Nanobody substitutions against the toxin CcdB

The target is CcdB from the Rhizobium/Agrobacterium group: MGRFHVYRLKHGGALALDLQADLLSDLQTRTVVPLLLPVDIPRLIGRLNPRFEIDGQPYVMATQFIGVIPVSELGQHVADVTRHADVITAATDFLFQGF

The starting binder is a nanobody: QVQLQESGGGLVQPGGSLRLSCAASGFIISRHEMYWVRQAPEKGLEWVSTITNYKGKTYYKDSVKGRFTVSRDNAKNTLYLQMNSLKPEDAAQYYCAKNLIEYDSSLGRNVLYPYRGQGTQVTVSS

Structure prediction before any mutation:
């Protein structure tokens, strides 16, 4: 479990990017966003929706669908996208700050 | 336009089997993550299975692992759910779905599994 790690959720089958700071890992919940195939996201919003390659497939960070899940919902670890931290942080900054 | 049509439901005894079909039109199922979900009376929508696009990797709710198998036939643009060793708790309306989540402007909120067919009923009688 770690910030900028990607998990397949146990229920719902979603691919989720963990956004929660490591200092807050004692909480029983994680703040996450879904990762969707480009063809599965109905509307792309510029820098809100960056893309990453995961297991040879492009995925889009659907920041507008940010949500909170219990830690117990985190399933199979799929990837570590920490190298994209700046782009991910820019997307969450855009969501919350508008710039 | 996206259309999904489920079929193959019915009445079975505990331990029986059914194969559900989902005929899709307006999109190519192998390019999307596809889902099976179900709804029992007085309960919310429950995820059952996922098949990923390209490689077709499969995921299952724990309670159906080893009993249910999701697959697809790309030539027929059809999704399947093979359901073996059925239990009374599996009785539900079953839907195939495209897309995990979308904003629904008529409801003013995000909706899970917004593109579903009419569903097909599975009844397990003891």
């Amino acid at each position: 479990m770690g910030r900028f790690h990607v998990y397949r959720l146990k229920h719902g089958g979603a691919l989720a990017l963990d956004l929660q700071a490591d200092l807050l890992s004692d909480l029983q919940t994680r703040t996450v966003v879904p990762l969707l195939l480009p063809v599965d996201i109905p509307r792309l919003i510029g820098r809100l929706n960056p893309r990453f390659e995961i297991d040879g497939q492009p995925y889009v960070m659907a920041t507008q669908f940010i949500g909170v899940i219990p830690v117990s919902e985190l399933g199979q670890h799929v990837a570590d996208v920490t190298r994209h931290a700046d782009v991910i942080t820019a997307a969450t900054d855009f969501l919350f700050q508008g710039f | 336009q996206v259309q999904l049509q489920e079929s193959g439901g019915g009445l079975v005894q505990p331990g029986g089997s059914l194969r559900l079909s989902c005929a899709a039109s307006g999109f190519i199922i192998s390019r999307h993550e596809m889902y099976w979900v179900r709804q029992a009376p007085e309960k919310g929508l429950e995820w059952v299975s996922t098949i990923t696009n390209y490689k077709g990797k499969t995921y299952y709710k724990d309670s159906v692992k080893g009993r249910f198998t999701v697959s697809r036939d790309n030539a027929k643009n059809t999704l399947y759910l093979q359901m073996n060793s059925l239990k009374p708790e599996d009785a539900a309306q079953y839907y195939c779905a495209k897309n995990l989540i979308e904003y629904d402007s008529s409801l003013g909120r995000n909706v899970l599994y917004p593109y579903r067919g009419q569903g097909t009923q599975v009844t397990v009688s003891s």

The target site includes Arg8 and Ala14 on strands, the Lys10 to Gly12 loop between them, and helical Val39 and Asp40. Pro34, Leu36, Leu37 and Phe65 offer hydrophobic surface, while Asp55, Gln57 and Tyr59 offer polar groups. Numbering is sequential along each chain and follows no antibody scheme.

All structures and binding outcomes here are computed, and none comes from an experiment. Each mutant is made from and compared with the template, the best design so far, which is initially the starting nanobody.

1. Problem: In CDR3, Tyr113 hydrogen-bonds to the backbone of target Gly12. What does Tyr113 to His do? Solution: It is predicted to be harmless, and the template stays. His113 has no steady contact, and the pose shifts, bringing binder Tyr35 against target Gly13 and Ala14. Such gains may offset the lost contacts.

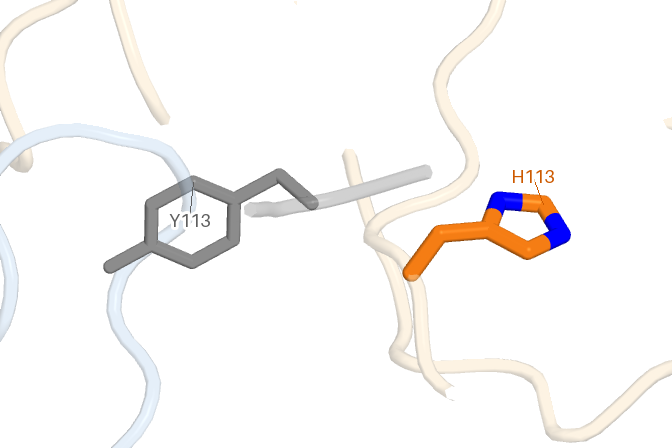
Tyr113 to His, with the old side chain gray and the new orange; target residues, blue in close-ups, are too distant to draw here. Each close-up shows one of several predicted models, with close polar atoms joined by dashes; the discussion ignores those that don't recur across predictions.

2. Problem: Ile101 and Asn110 in CDR3 both rest against target Phe65. How does Ile101 to Val with Asn110 to Trp fare? Solution: Predicted binding is much weaker. No reliable pose emerges, and this mutant alone cannot separate the two effects.

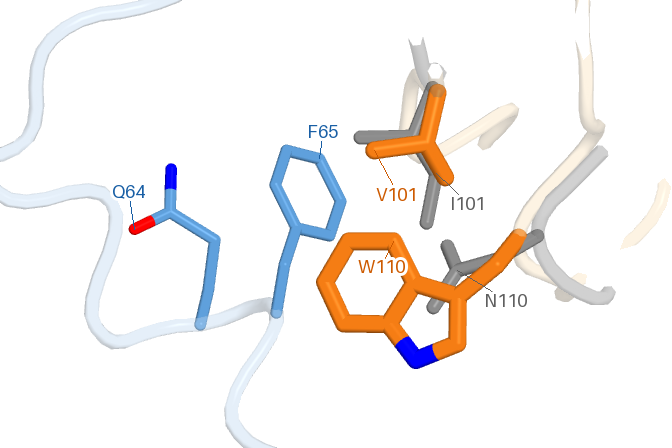
Ile101 to Val and Asn110 to Trp, with target Gln64 and Phe65.

3. Problem: What about Asn110 to Trp alone, at the same contact with target Phe65? Solution: Predicted affinity decreases, and the pose is uncertain. The indole may be too bulky here. The loss is smaller than with the pair, suggesting that shortening Ile101 adds harm.

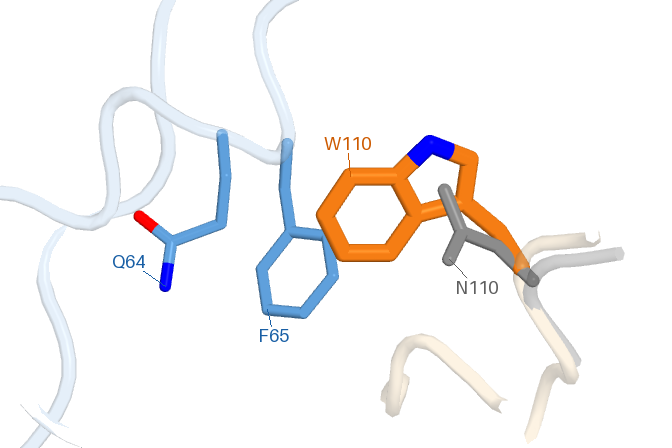
Asn110 to Trp, with target Gln64 and Phe65.

4. Problem: Lys57 in CDR2 makes no consistent target contact. What follows from Lys57 to Leu? Solution: It is predicted to be very harmful. The mutant cannot be placed confidently, so contacts offer no explanation. Perhaps this position needs a positive or at least polar side chain.

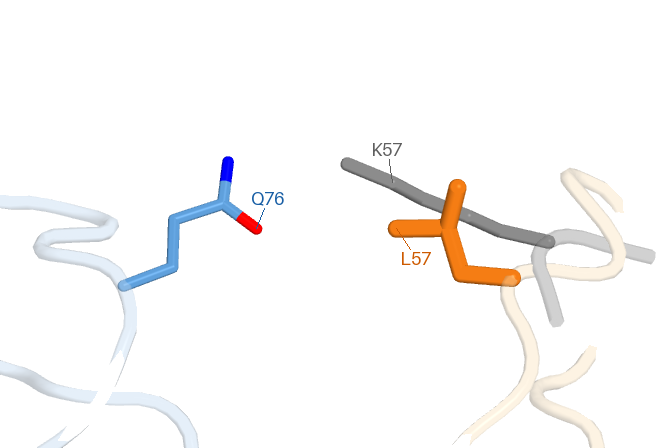
Lys57 to Leu, with target Gln76.

5. Problem: His32 in CDR1 lies against target Val39 and Asp40, hydrogen-bonding to the latter. What does His32 to Tyr do? Solution: Predicted affinity decreases sharply, leaving no dependable pose. The longer tyrosine probably cannot reproduce the imidazole's hydrogen bond.

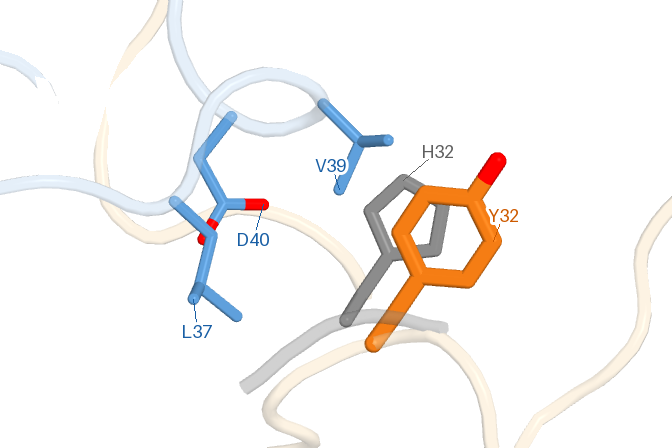
His32 to Tyr, with target Leu37, Val39 and Asp40.

6. Problem: Glu33 in CDR1 forms a salt bridge with target Arg8, touches Leu37, and makes a hydrogen bond to target Tyr59 and a backbone hydrogen bond with Asp40. How does Glu33 to Arg fare? Solution: It is predicted to impair binding severely. The pose is unresolved, but a longer, positive side chain may repel Arg8 and disrupt these contacts.

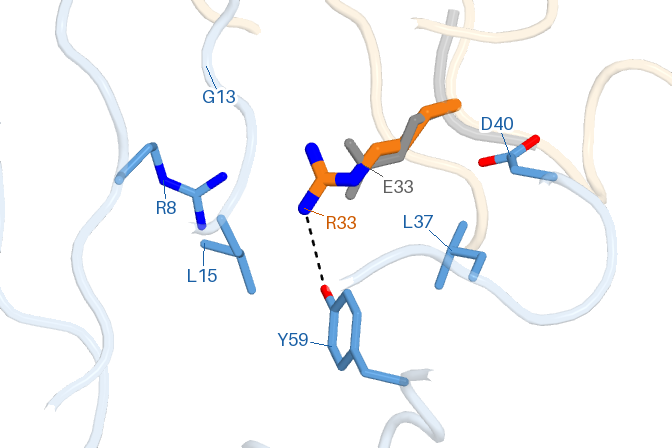
Glu33 to Arg, with target residues including Arg8, Leu37, Asp40 and Tyr59.

7. Problem: In CDR2, Asn53 touches target Leu37 and hydrogen-bonds to Gln57, which binder Tyr54 also contacts. What happens with Asn53 to Glu and Tyr54 to Leu? Solution: Predicted binding is far weaker, with no trustworthy pose. A charge beside hydrophobic Leu37 could be costly, although neither substitution is isolated.

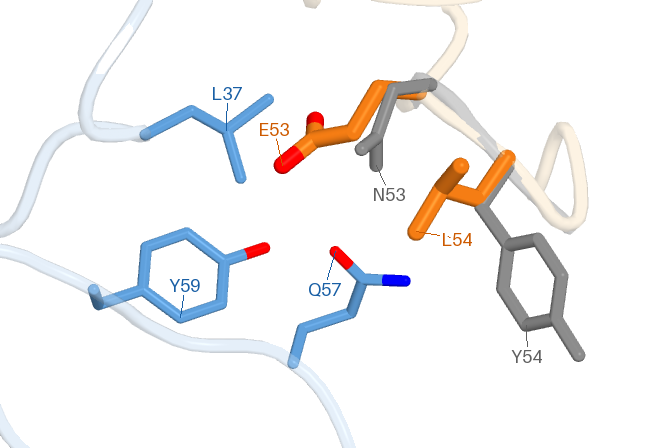
Asn53 to Glu and Tyr54 to Leu, with target Leu37, Gln57 and Tyr59.

8. Problem: Binder His32 and Glu33 together contact target Arg8, Leu37, Val39, Asp40 and Tyr59. What do His32 to Phe and Glu33 to Tyr do? Solution: The pair is predicted to be very harmful. No reliable pose is found, plausibly because two large rings displace a set of polar contacts.

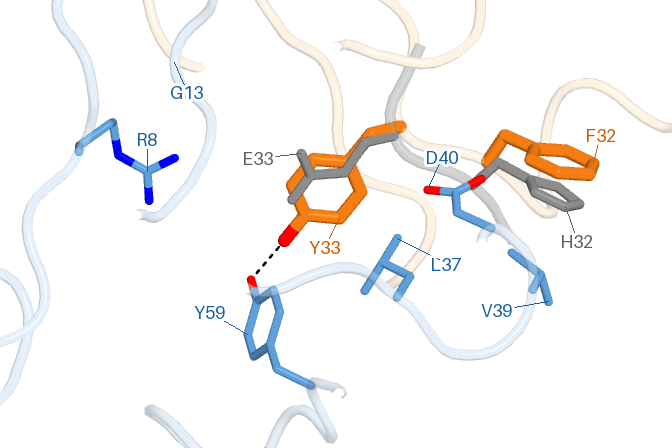
His32 to Phe and Glu33 to Tyr, with target residues including Arg8, Val39 and Asp40.

9. Problem: Binder Asn110 sits against target Phe65. What is the effect of Asn110 to Phe? Solution: Predicted affinity decreases greatly, and the placement is uncertain. As with tryptophan, a large ring seems ill suited to this position, despite the aromatic neighbor.

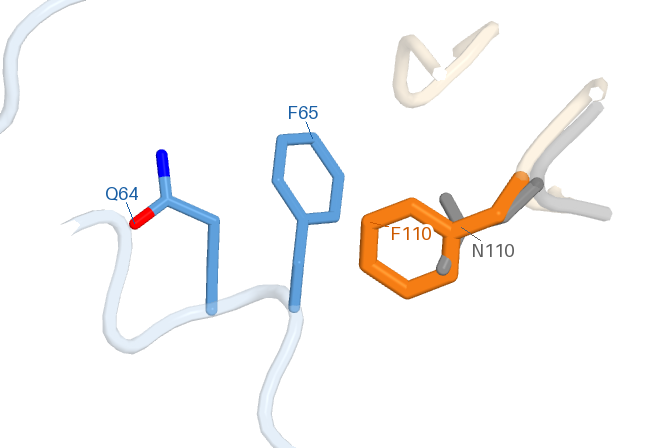
Asn110 to Phe, with target Gln64 and Phe65.

10. Problem: Binder Lys57 lacks a steady partner, and Asn99 in CDR3 only grazes target Asp40. How does Lys57 to Arg with Asn99 to Tyr fare? Solution: Predicted binding is much stronger, and this mutant becomes the template. Arg57 forms a salt bridge with target Asp55, hydrogen-bonds to its backbone and touches Gln57. Tyr99 hydrogen-bonds to the backbone of target Gly12 and rests on Ala14. The pose shifts, and binder Leu100 leaves target Ala14 and Leu36. Both new side chains may profit from longer reach, but their shares are unknown.

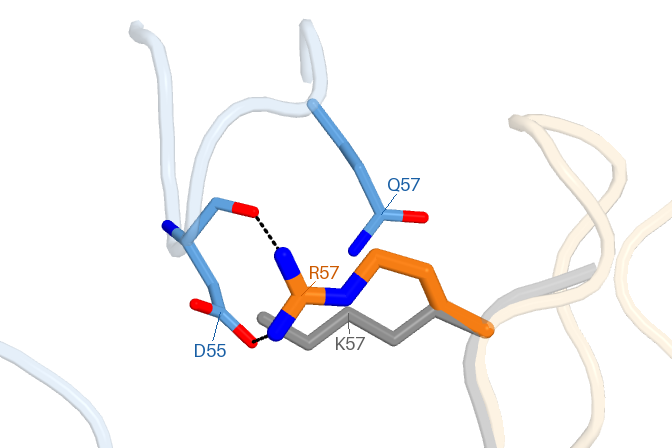
Lys57 to Arg, with target Asp55 and Gln57.

11. Problem: In the new template, His32 still touches target Val39 and hydrogen-bonds to Asp40. What does His32 to Tyr do here? Solution: It is predicted to impair binding. Tyr32 keeps the Val39 contact but loses the hydrogen bond, and binder Glu33 loses its salt bridge with target Arg8. Histidine again appears the better match for Asp40.

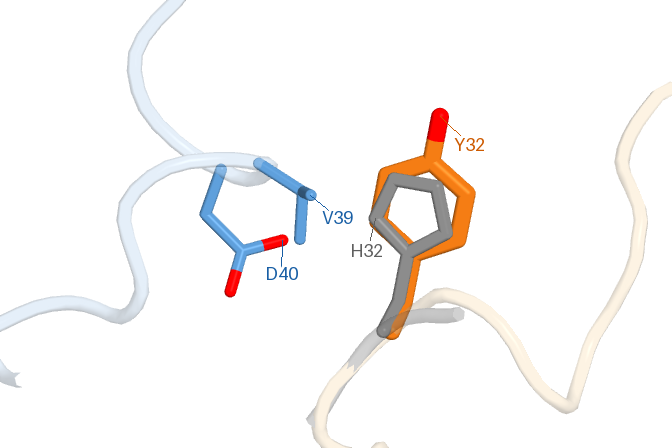
His32 to Tyr, with target Val39 and Asp40.

12. Problem: Binder Asn110 now only brushes target Phe65. What follows from Asn110 to Trp in this setting? Solution: Predicted affinity decreases steeply. Trp110 does lie against Phe65, but binder Glu33 loses its salt bridge with target Arg8, and binder Thr52 its hydrogen bond to target Gln57. Fitting the ring in may disturb the wider interface.

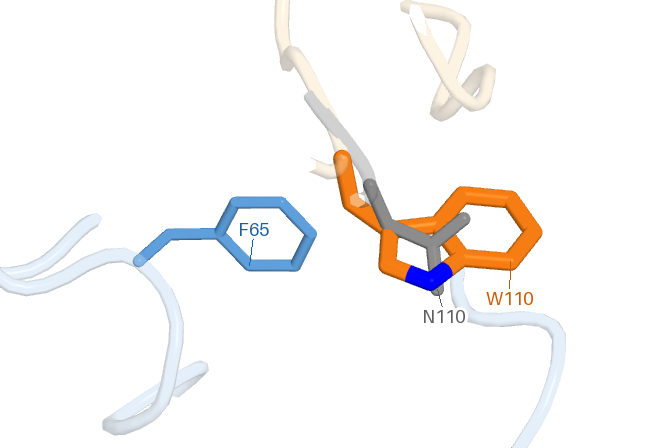
Asn110 to Trp, with target Phe65.

13. Problem: Binder Glu33 contacts target Arg8, Leu37 and Tyr59, as well as like-charged Asp40. The binder's own Tyr59, in CDR2, touches target Arg8 and hydrogen-bonds to Asp55 and Gln57. What do Glu33 to Arg and Tyr59 to Ile do? Solution: They are predicted to be very harmful, and the pose is unresolved. Any attraction of Arg33 to Asp40 is probably outweighed by lost polar contacts, since isoleucine has no hydroxyl and arginine cannot form a salt bridge with Arg8.

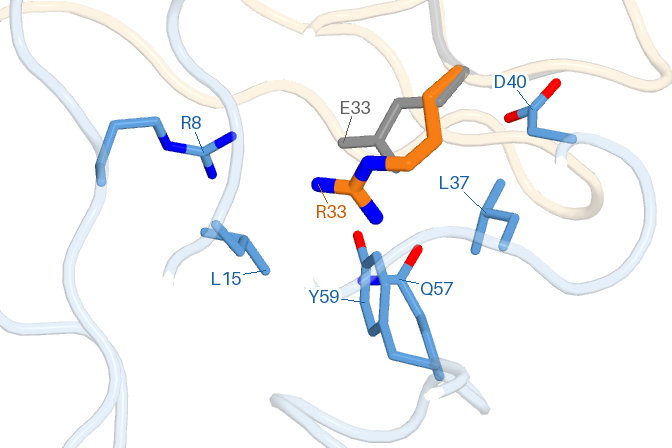
Glu33 to Arg, with target residues including Arg8, Asp40, Gln57 and Tyr59.

14. Problem: Pro114 in CDR3 has no stable target contact. How does Pro114 to Leu fare? Solution: It is predicted to improve binding and joins the template. Leu114 only skims target Gly12, while the salt bridge from binder Glu33 to target Arg8 and the contact of binder Leu45 with target His11 disappear. These contacts do not explain the gain; removing proline may let the loop settle more favorably.

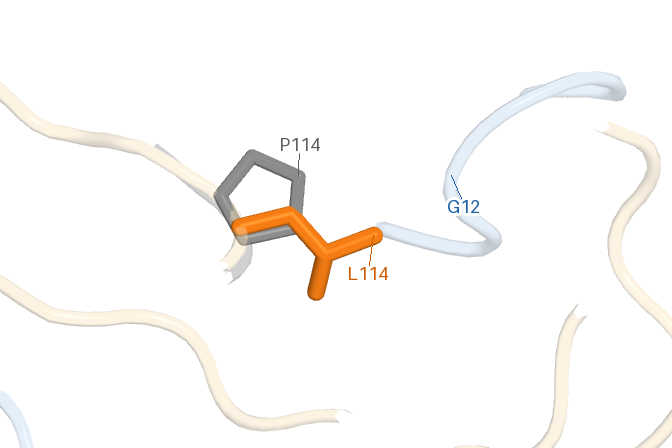
Pro114 to Leu, with target Gly12.

15. Problem: In CDR3, Tyr99 hydrogen-bonds to target Gly12 and touches Ala14, while Leu112 covers target Pro34, Leu36 and Phe65. What happens with Tyr99 to His and Leu112 to Phe? Solution: Predicted binding is weaker. Both residues keep their hydrophobic partners, but the Gly12 hydrogen bond is lost, and binder Thr52 leaves target Gln57. Histidine's shorter reach or phenylalanine's bulk could be responsible.

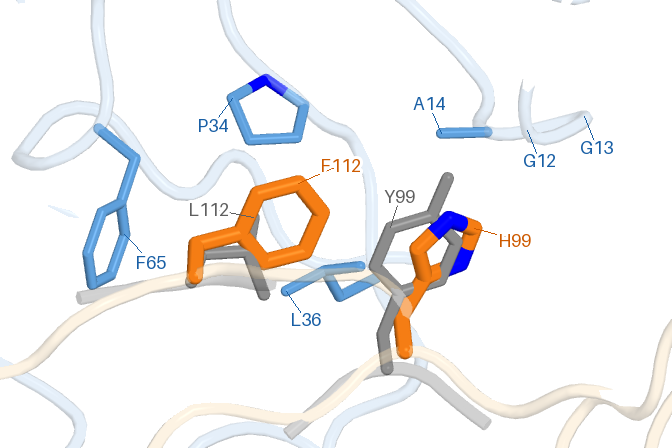
Tyr99 to His and Leu112 to Phe, with target residues including Gly12, Ala14, Leu36 and Phe65.

16. Problem: Tyr54 in CDR2 leans on target Gly56 and Gln57. What does Tyr54 to Ser do? Solution: Predicted affinity is about unchanged, and the template stays. Ser54 has no steady contact, and binder Tyr59 loses its hydrogen bond to target Gln57, suggesting that this bond and the Tyr54 ring contribute little.

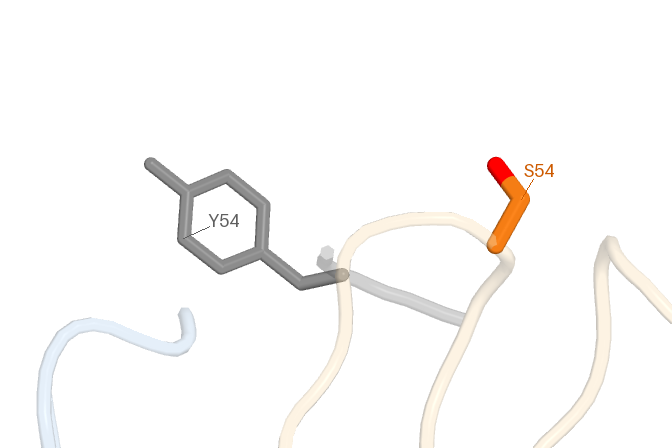
Tyr54 to Ser, with no target residue near enough to draw.

The best design carries Lys57 to Arg, Asn99 to Tyr and Pro114 to Leu. Its interface is confidently modelled, and its predicted binding is much stronger than that of the starting nanobody.

Its sequence is: QVQLQESGGGLVQPGGSLRLSCAASGFIISRHEMYWVRQAPEKGLEWVSTITNYKGRTYYKDSVKGRFTVSRDNAKNTLYLQMNSLKPEDAAQYYCAKYLIEYDSSLGRNVLYLYRGQGTQVTVSS

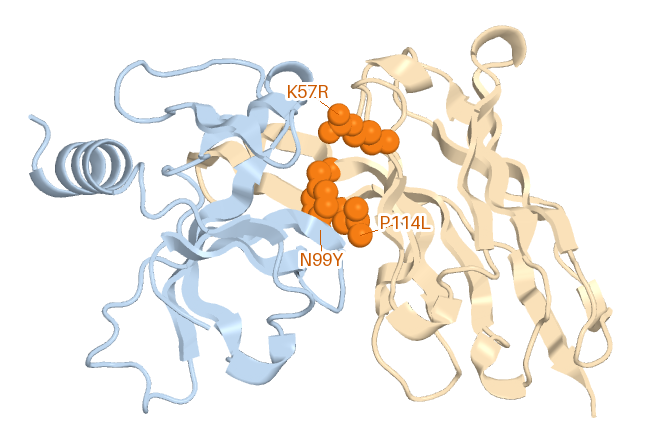
The final complex, with the target pale blue, the binder pale orange and the substituted side chains as orange spheres.

The predictions favor a binder that meets this target's polar groups with well-placed partners. In CDR1, that means histidine at 32 for target Asp40 and glutamate at 33 for target Leu37 and Tyr59, although its salt bridge with Arg8 appears dispensable. Arginine at 57, reaching target Asp55, and tyrosine at 99, reaching the target Gly12 backbone, are favored as a pair. The binder's aliphatic Ile101 and Leu112 cover the hydrophobic patch around target Phe65, and framework Trp47 lies along the target's Lys10 to Gly12 loop. Leucine is preferred to proline at binder position 114, while 54 tolerates serine and, in the starting design, 113 tolerates histidine.

The predictions disfavor large aromatic rings at binder positions 32 and 110, arginine at 33, leucine at 57, and Glu53 combined with Leu54. An added hydrophobic contact seems to offer little if making it unsettles the polar contacts elsewhere.